# Minibinder design against a hemerythrin domain-containing protein

The target was a hemerythrin domain-containing protein from a Planctomycetota bacterium, possibly one domain of the full protein.

Target sequence: MDAIQLLKRDHDQFRALLEKLEETSDRAIKARSALFHSLKAELVAHETIEEEILYPTMAEHRSAEDIVAHSYEEHHVIDVLLDELETLSFEDEAWSAKAHVLKENLEHHLEDEEEDLFPKALRLLSAEERADLGDEMEERQDEVLEAAVAHPHARVDKPR

Starting binder sequence: NPIEDALEALLKENDMDPDELVFRFWLAFYRAIRDGDDDPSSEEAKEAFEEFLDAIIRVLKKLD

Folding the sequences together gives this model.
Amino acid sequence: MDAIQLLKRDHDQFRALLEKLEETSDRAIKARSALFHSLKAELVAHETIEEEILYPTMAEHRSAEDIVAHSYEEHHVIDVLLDELETLSFEDEAWSAKAHVLKENLEHHLEDEEEDLFPKALRLLSAEERADLGDEMEERQDEVLEAAVAHPHARVDKPR
Amino acid sequence: NPIEDALEALLKENDMDPDELVFRFWLAFYRAIRDGDDDPSSEEAKEAFEEFLDAIIRVLKKLD
């Protein structure tokens, strides 16, 4: 699969999940928890394949260095928000407000990639290179998701 | 709804953390979509994912 096509598919799924998650009430705690932990695991796996595979490849091109650096920082903001949502009680009044902040920041990040990073990847990388990256990213994504499945409550943000 | 029936059965028959069980169920669906669809970003794939989410939510709301 093309690397950019794989990432765009994940972006569509995140948008759908964020909408459903925001619609959960503080009375639907089990639904809220399960949706949140599925979103978190998918986001971490998505960020991992970008940070380990796509971003380093893009950063070899001088014209992409700044957008890649920006994308890493957007991931850090998202990771902090995910950990804060994990720390809050799911029935806390602040949970809904913070989930909305996560949605706003994640949607902004997805738009930044779709409008700037992905078009640049299409220009800088051949179709064959993107297919090879996509295969590697798909395998790595499966590994990360398999490792995460038994640890749904694990922290996301790491010391930089 | 076959998705709801399968998830309800799994939740009733397992002592596993519901978050872990739902996520394992999620991964099985995700892989089925990825492996069975020529265009996973198609409108059909998006609709299938939305229906899957709604089914999961309906089951989980019964636990609340």
């Amino acid at each position: 699969m093309d690397a950019i096509q794989l990432l765009k598919r994940d972006h569509d799924q995140f948008r759908a999940l964020l909408e459903k998650l925001e619609e959960t009430s503080d009375r639907a705690i089990k639904a809220r928890s399960a949706l949140f932990h599925s979103l978190k695991a998918e986001l971490v796996a998505h960020e991992t394949i970008e940070e380990e595979i796509l971003y380093p490849t893009m950063a070899e091109h001088r014209s992409a260095e700044d957008i890649v650096a920006h994308s890493y920082e957007e991931h850090h903001v998202i990771d902090v928000l995910l950990d804060e949502l994990e720390t809050l009680s799911f029935e806390d009044e602040a949970w809904s407000a913070k989930a909305h902040v996560l949605k706003e920041n994640l949607e902004h990040h997805l738009e930044d990639e779709e409008e700037d990073l992905f078009p640049k990847a299409l220009r800088l990388l051949s179709a064959e290179e993107r297919a090879d990256l996509g295969d590697e990213m798909e395998e790595r994504q499966d590994e990360v998701l398999e490792a995460a499945v038994a640890h749904p409550h694990a922290r996301v943000d790491k010391p930089r | 709804n076959p998705i709801e029936d399968a998830l309800e059965a799994l939740l009733k028959e397992n002592d596993m953390d519901p978050d872990e069980l739902v996520f394992r169920f999620w991964l099985a669906f995700y892989r089925a979509i990825r492996d069975g669809d020529d265009d996973p970003s198609s409108e059909e794939a998006k609709e299938a994912f939305e229906e899957f989410l709604d089914a999961i939510i309906r089951v989980l709301k019964k636990l609340d």

All structures and binding effects described here were predicted by computation, and none was measured.

## 1. Ala45Arg and Leu53Phe

In binder helix 3, Ala45 had no steady contact, while Leu53 lay against target Ala16, Leu17 and Lys20. The variant came out ahead of the starting binder in the prediction and became the working design. Arg45 reached target Arg9 and formed a salt bridge with Asp12, and Phe53 traded target Ala16 for Leu35. The new charge pair, fuller hydrophobic packing or both may have helped.

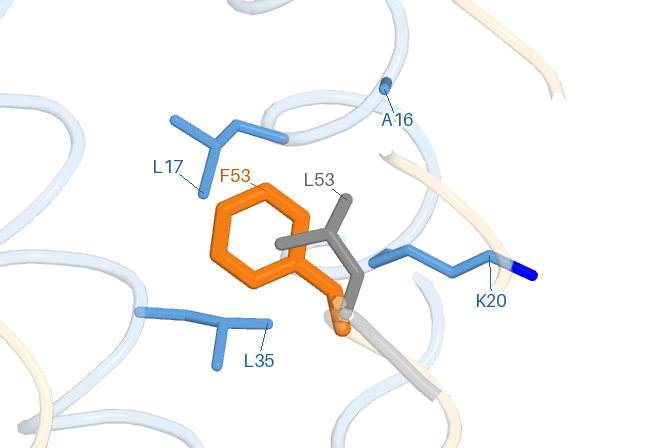
Leu53Phe with target Ala16, Leu17, Lys20 and Leu35, with the old side chain in gray, the new one in orange and target residues in blue. Here and below, any dashes link polar atoms that lie close in one sampled model; the text follows the consensus of the predictions, so the two can differ.

## 2. Arg31His and Leu60Ile

Arg31, in binder helix 2, formed salt bridges with target Asp142 and Glu146. Leu60, in helix 3, touched target Lys30 and Ala31. The prediction put this variant far behind the working design. Ile60 kept both partners, but His31 managed only a hydrogen bond to target Asp142. A short, mostly neutral histidine probably served this acidic patch poorly, although its effect was not isolated.

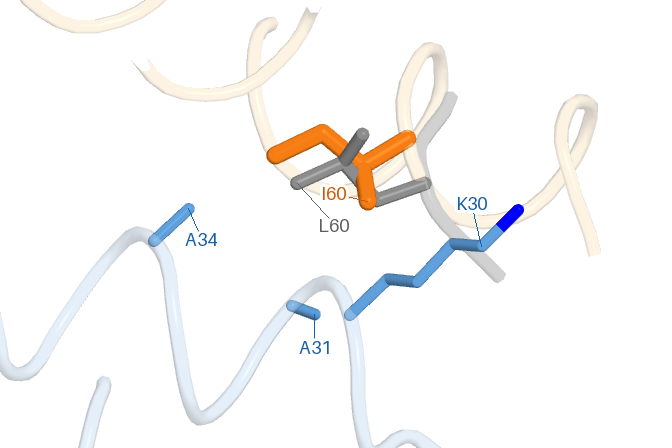
Leu60Ile beside target Lys30, Ala31 and Ala34.

## 3. Phe23Tyr

Phe23, in binder helix 2, sat among target Ser38, Ala41, Leu145, Ala148 and Val149. With tyrosine there, the design came out far behind in the prediction. The new residue hydrogen-bonded to the backbone of target Leu145 but no longer packed against that residue or Ala148. This largely nonpolar pocket seemed to accommodate the added hydroxyl badly.

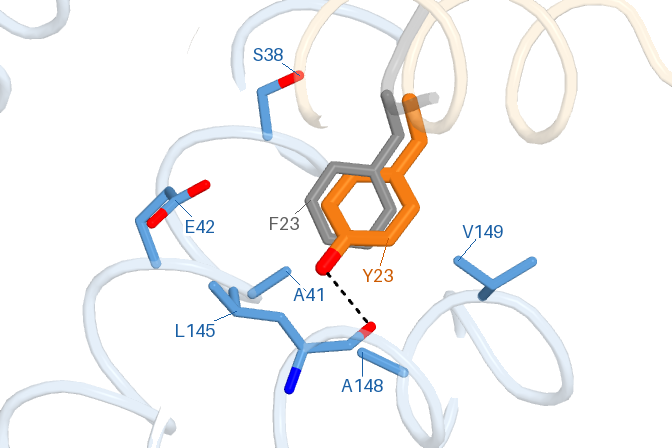
Phe23Tyr among target Ser38, Ala41, Glu42, Leu145, Ala148 and Val149.

## 4. Val22Ile and Arg34Lys

In binder helix 2, Val22 touched target Ala34, and Arg34 paired with target Glu138 and Asp142. The variant fell far behind in the prediction. Ile22 kept its contact, Lys34 bridged only to target Asp142, and binder Asp19 lost hydrogen bonds to target His37 and the Ala34 backbone. The bulkier isoleucine may have displaced its neighbor, though the lost salt bridge could also have mattered.

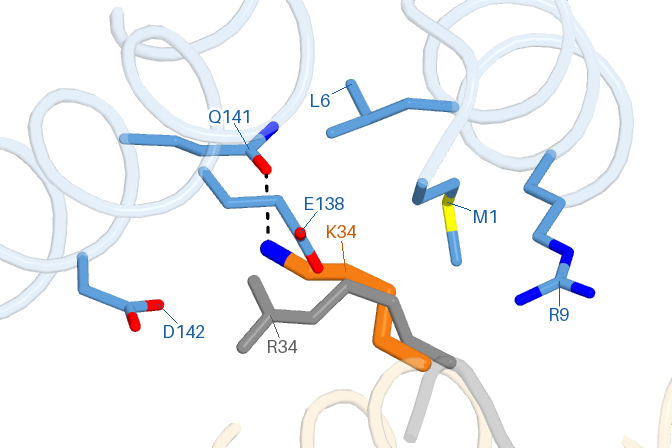
Arg34Lys with target Met1, Leu6, Arg9, Glu138, Gln141 and Asp142.

## 5. Phe23Met, Arg24Tyr, Tyr30Leu and Phe53Tyr

Binder Phe23 occupied its pocket, Arg24 touched target Val149, and Tyr30 lay against target Gln13 while hydrogen-bonding to Asp10. Binder Phe53 contacted target Leu17, Lys20 and Leu35. Together, the substitutions came out behind in the prediction. Met23 touched target His37, Ser38 and Val149, Tyr24 stayed on Val149, Leu30 moved to Leu145 without a hydrogen bond, and Tyr53 lost Lys20. The cost could not be assigned to any one change.

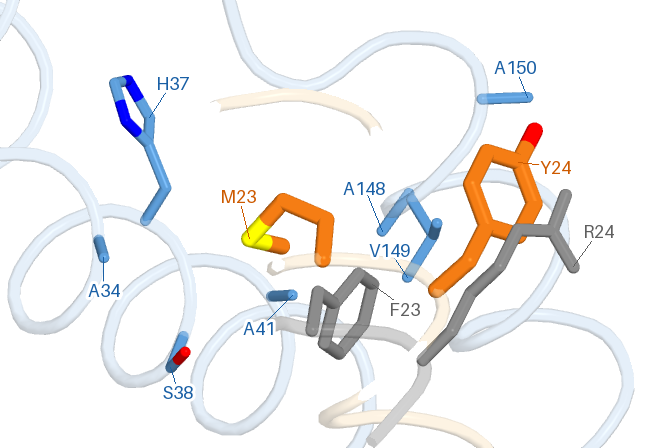
Phe23Met and Arg24Tyr with target Ala34, His37, Ser38, Ala41, Ala148, Val149 and Ala150.

## 6. Lys46Tyr

Lys46, in binder helix 3, only grazed target Asp12, Arg15 and Ala16. Replacing it with tyrosine left the design behind in the prediction. The ring settled against target Arg15 and Ala16, but binder Glu50 lost contact with target Ala16 and binder Phe53 with target Leu35. The bulky side chain may have gained its contacts at the expense of the rest of the helix.

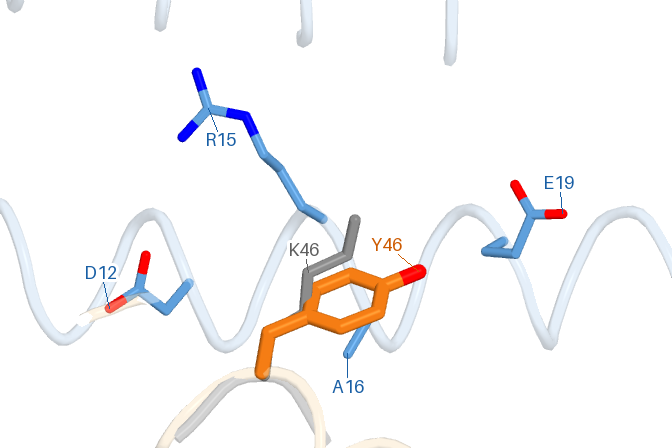
Lys46Tyr near target Asp12, Arg15, Ala16 and Glu19.

## 7. Val22Tyr, Leu27His, Tyr30His and Ser42Tyr

In binder helix 2, Val22 touched target Ala34, Leu27 touched Leu145, and Tyr30 contacted Asp10 and Gln13. Ser42, in helix 3, hydrogen-bonded to target Asp12. In the prediction, this variant finished far behind. Tyr22 and His27 kept the old partners, His30 bonded to target Gln13 and Glu42, and Tyr42 exchanged its bond for contact with target Arg9. Binder Asp19 also lost target His37. Crowding at position 22 and a polar ring against a leucine were both plausible costs.

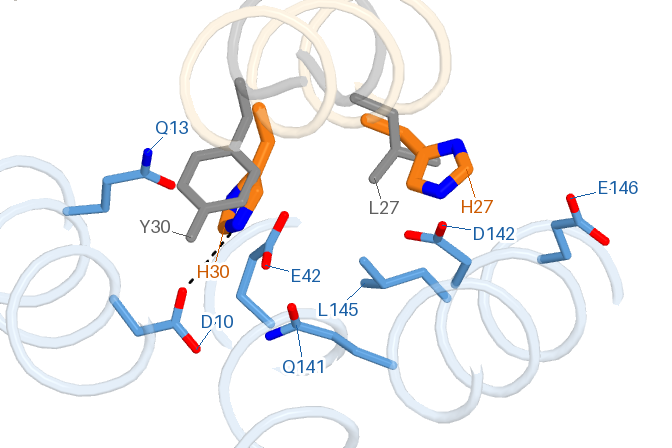
Tyr30His and Leu27His with target Asp10, Gln13, Glu42, Gln141, Asp142, Leu145 and Glu146.

## 8. Asp19Tyr

Asp19, in binder helix 2, hydrogen-bonded to target Ser33, His37 and the backbone of Ala34. The tyrosine variant came out far behind in the prediction. Tyr19 made none of these bonds and touched only target Lys30, while binder Val22 lost target Ala34. A large ring apparently could not stand in for a compact carboxylate.

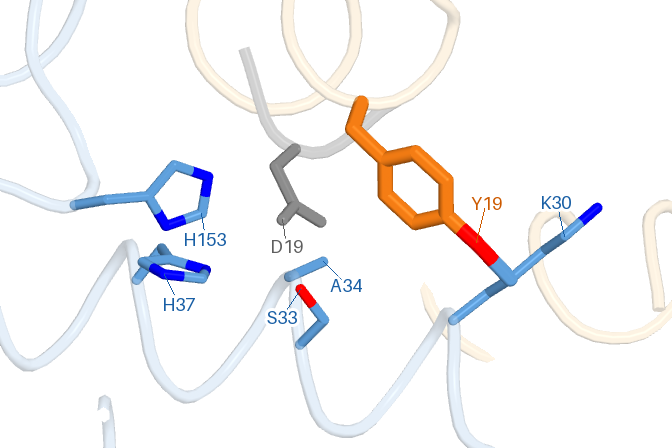
Asp19Tyr with target Lys30, Ser33, Ala34, His37 and His153.

## 9. Asp19Val

Valine replaced the same binder aspartate, the partner of target Ser33, Ala34 and His37. The prediction placed it behind the working design. Val19 nestled against target Lys30, Ser33 and Ala34, but its side chain could form no hydrogen bonds. Its smaller size may explain why it cost less than tyrosine, yet a similar size alone did not replace aspartate.

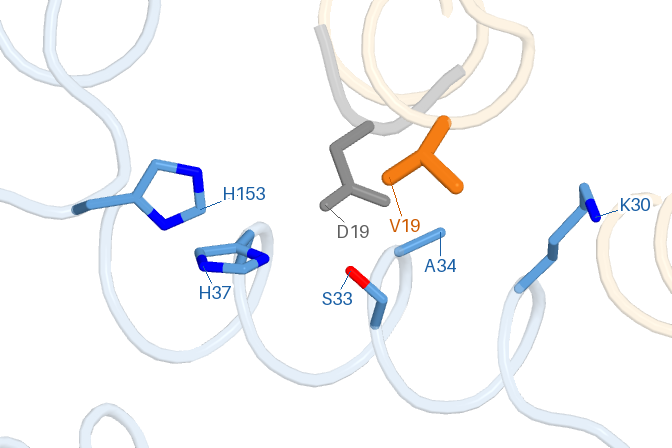
Asp19Val with target Lys30, Ser33, Ala34, His37 and His153.

## 10. Glu20Met, Tyr30Phe, Arg45Tyr and Asp64Gln

Binder Glu20 touched target Val149, Tyr30 bonded to Asp10, and Arg45 paired with Asp12. Asp64, in the binder's terminal loop, bonded to the backbone of target Ile29 and Lys30. This combination came out far behind in the prediction, and the binder could not be placed reliably. No new contacts could be read, though removing several polar anchors at once may have contributed.

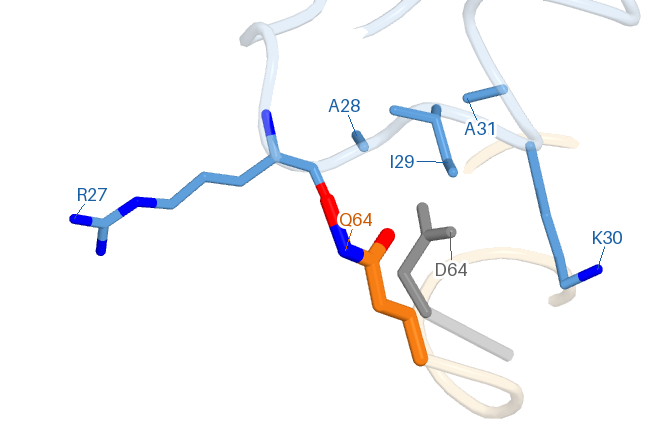
Asp64Gln with target Arg27, Ala28, Ile29, Lys30 and Ala31.

## 11. Glu20Ile, Leu27Ile, Arg45Lys and Leu60Phe

Binder Glu20 and Leu27 rested against target Val149 and Leu145, respectively. Binder Arg45 contacted target Arg9 and Asp12, and Leu60 touched target Lys30 and Ala31. Again the prediction left the variant far behind, with too uncertain a position to reveal a cause. Like the previous variant, it changed positions 20 and 45, but neither was tested alone.

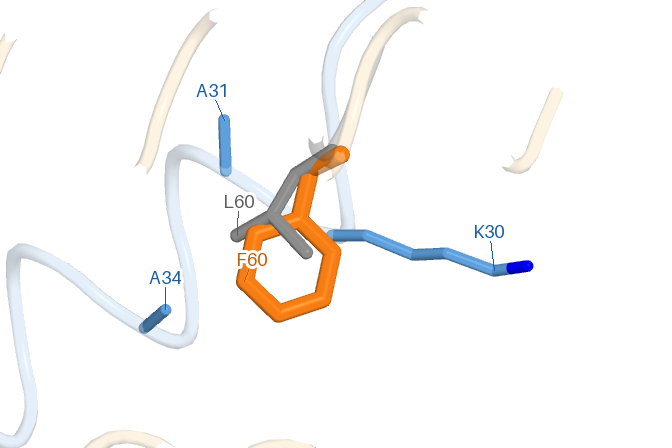
Leu60Phe beside target Lys30, Ala31 and Ala34.

## 12. Lys46Gln

Binder Lys46 was still in only marginal contact with target Asp12, Arg15 and Ala16. Glutamine came out ahead in the prediction and was carried into the working design. Gln46 brushed the same residues just as lightly, and binder Phe23 gained contact with target Glu42, so the contacts explained little. Removing a positive charge near target Arg15 without adding tyrosine's bulk may have helped.

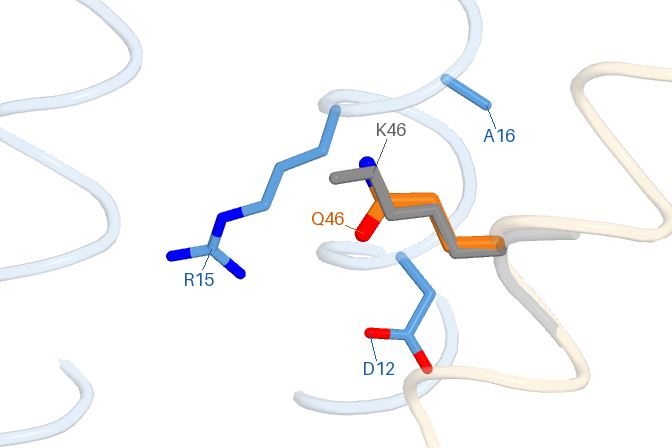
Lys46Gln near target Asp12, Arg15 and Ala16.

## 13. Asp19Ser and Tyr30Leu

Binder Asp19 held its bonds to target Ser33, Ala34 and His37, while Tyr30 now hydrogen-bonded to target Arg9 and Asp10. The pair of substitutions landed far behind in the prediction. Ser19 scarcely reached target Ser33 and Ala34, and Leu30 merely lay against target Gln13. The loss of hydrogen bonds at both positions was the likely reason.

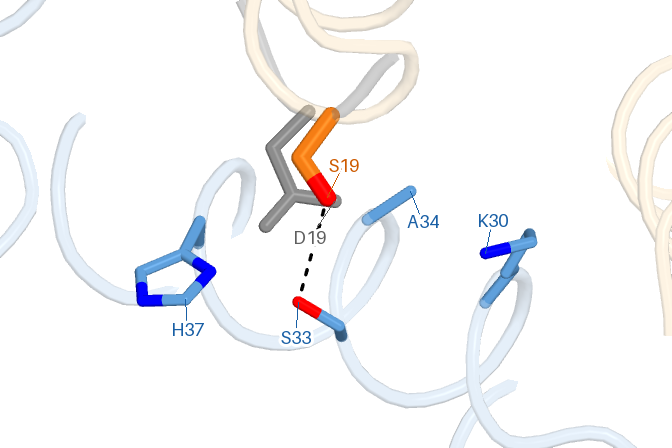
Asp19Ser with target Lys30, Ser33, Ala34 and His37.

## 14. Phe23Ile, Tyr30Arg, Arg34Asp and Asp54Ser

Binder Phe23 touched target Ser38, Ala41, Glu42, Leu145 and Val149, and Tyr30 bonded to target Arg9 and Asp10. Binder Arg34 paired with target Glu138 and Asp142 but lay close to the like-charged Arg9. Asp54, in helix 3, similarly paired with target Lys20 while sitting near Glu23. The variant came out ahead in the prediction, and all four substitutions entered the working design.

Ile23 fitted against target His37, Ser38, Ala41 and Val149. Arg30 formed a salt bridge with target Glu42 and a hydrogen bond with Gln13. Asp34 paired with target Arg9, and Ser54 hydrogen-bonded to target Lys20 without carrying a charge. Better charge matching was a plausible explanation, although no single substitution could be credited.

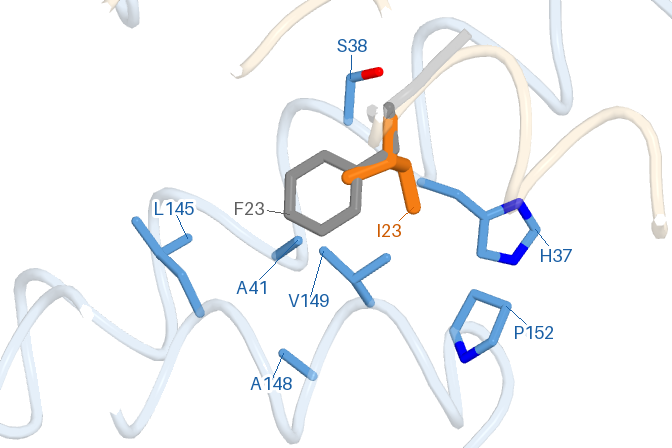
Phe23Ile among target His37, Ser38, Ala41, Leu145, Ala148, Val149 and Pro152.

## 15. Trp26Tyr

Trp26, in binder helix 2, lay against target Gln13 and Glu42 and hydrogen-bonded to the latter. Tyrosine came out behind in the prediction. It bonded to both residues but no longer packed against Gln13, and binder Arg31 lost its salt bridge to target Glu146. The larger indole probably filled this space better, which an extra hydrogen bond did not offset.

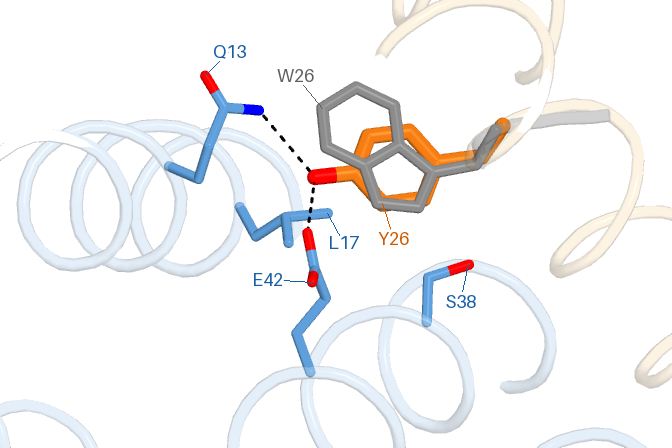
Trp26Tyr with target Gln13, Leu17, Ser38 and Glu42.

## 16. Glu20Gln and Ile23Arg

Binder Glu20 touched target Val149, and Ile23 sat between that residue and target His37, Ser38 and Ala41. The prediction had this variant behind the working design. Both new side chains hydrogen-bonded to the backbone of target Val149, but Arg23 lost target Ala41, and binder Asp17 lost its bond to target His153. A charged residue probably suited the pocket poorly, though Gln20 may have shared the cost.

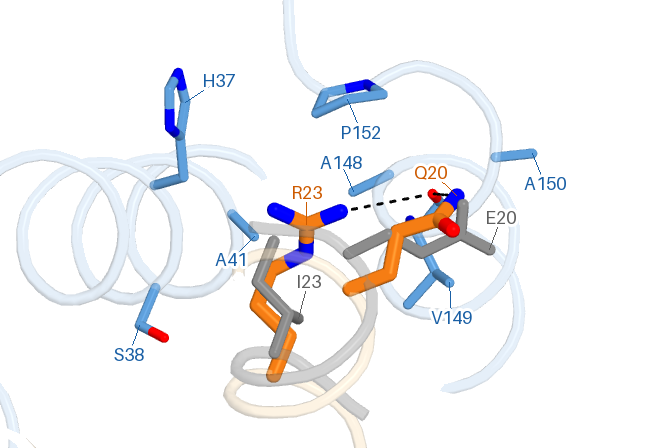
Ile23Arg and Glu20Gln with target His37, Ser38, Ala41, Ala148, Val149, Ala150 and Pro152.

## 17. Ile23Asn and Phe49Gln

Binder Ile23 occupied the same pocket, and Phe49, in helix 3, covered target Asp12 and Gln13. Changing both to amides put the design behind in the prediction. Asn23 bonded to target Ser38 but lost His37 and Ala41, while Gln49 kept only target Gln13. Binder Trp26 also lost packing. The polar replacements seemed to give up more buried surface than a hydrogen bond could repay.

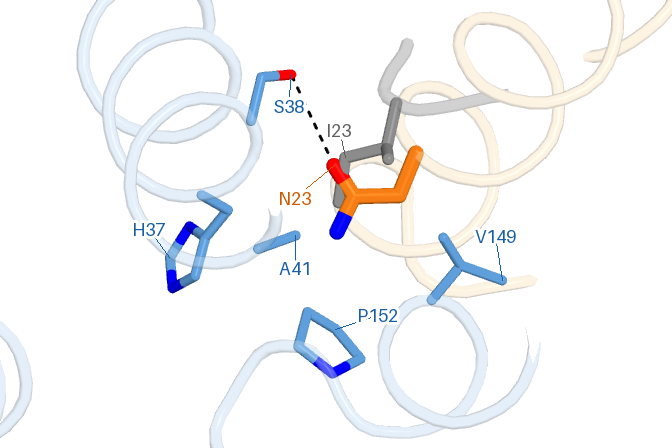
Ile23Asn among target His37, Ser38, Ala41, Val149 and Pro152.

## 18. Asp19Glu, Val22Ile, Arg45Glu and Leu60Ala

Binder Asp19 bonded to target Ser33, Ala34 and His37, with Val22 also touching Ala34. Binder Arg45 paired with target Asp12 near Arg9, and Leu60 touched target Lys30 and Ala31. The variant came out far behind in the prediction. Glu19 kept only the bond to target Ser33, Ile22 stayed on Ala34, and Ala60 lost Lys30. Glu45 paired with target Arg9 but sat near the like-charged Asp12. The longer acid at position 19 was one likely cost among several.

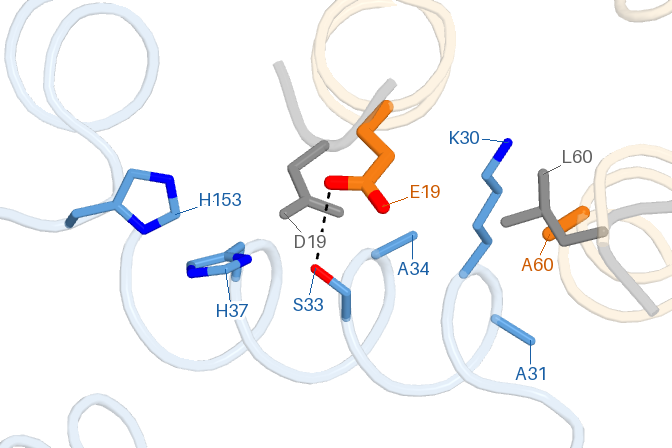
Asp19Glu and Leu60Ala with target Lys30, Ala31, Ser33, Ala34, His37 and His153.

## 19. Arg24Met, Phe53Glu, Leu60Phe and Asp64Ser

Binder Arg24 paired with target Glu146 and touched Val149, while Phe53 lay among target Leu17, Lys20, Leu35 and Ser38. Binder Leu60 touched target Lys30 and Ala31, and Asp64 bonded to the nearby target backbone. In the prediction, these changes left the design far behind. Met24 lost the salt bridge, Phe60 added target Ala34, and Ser64 made no steady contact. Glu53 put a charge between two target leucines, which probably compounded the loss of polar anchors.

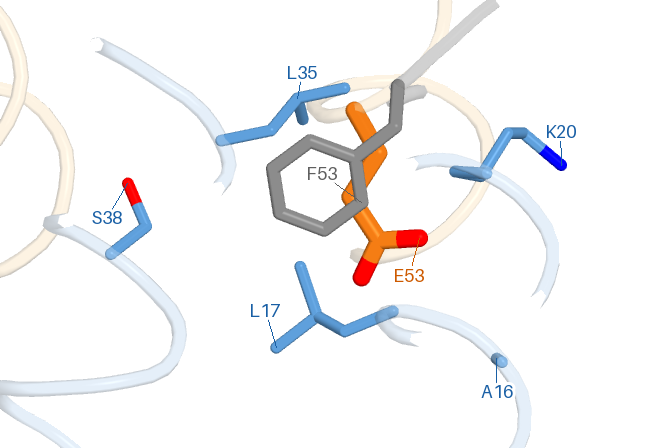
Phe53Glu with target Ala16, Leu17, Lys20, Leu35 and Ser38.

## Final design

The best design was variant 14, which came out far ahead of the start in the prediction and had a confidently modelled interface. It carried Phe23Ile, Tyr30Arg, Arg34Asp, Ala45Arg, Lys46Gln, Leu53Phe and Asp54Ser.

Final binder sequence: NPIEDALEALLKENDMDPDELVIRFWLAFRRAIDDGDDDPSSEERQEAFEEFFSAIIRVLKKLD

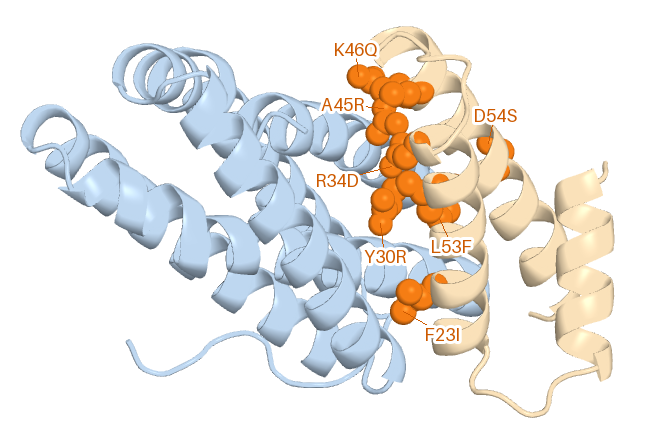
The whole final complex, with the target in pale blue, the binder in pale orange and side chains that differ from the start as orange spheres.

## What the predictions favored

The predictions favored a hydrophobic core across binder helices 2 and 3: isoleucine or phenylalanine at position 23 against target Ala41 and Val149, tryptophan at 26 against Gln13 and Glu42, and phenylalanine at 53 against Leu17 and Leu35. Binder Val22, Leu27, Phe49 and Leu60 extended this surface, although they were changed only in combinations.

Around the core, they favored precisely placed polar groups. Aspartate at binder position 19 bonded to target Ser33, Ala34 and His37, and every variant replacing it fell behind. The best design matched binder Arg24 and Arg31 to the acidic patch at target Asp142 and Glu146, Arg30 to Glu42, Asp34 to Arg9, and Arg45 to Asp12. Neutral polar residues served at binder positions 46 and 54, and Asp64 held the target backbone at Ile29 and Lys30.

The predictions argued against replacing binder Asp19, shrinking Trp26, putting a bulky ring at 46, or placing polar groups at 23. With less certainty, they also disfavored enlarging Val22 or putting a charge at 53. A new hydrogen bond was generally a poor trade when it cost hydrophobic packing.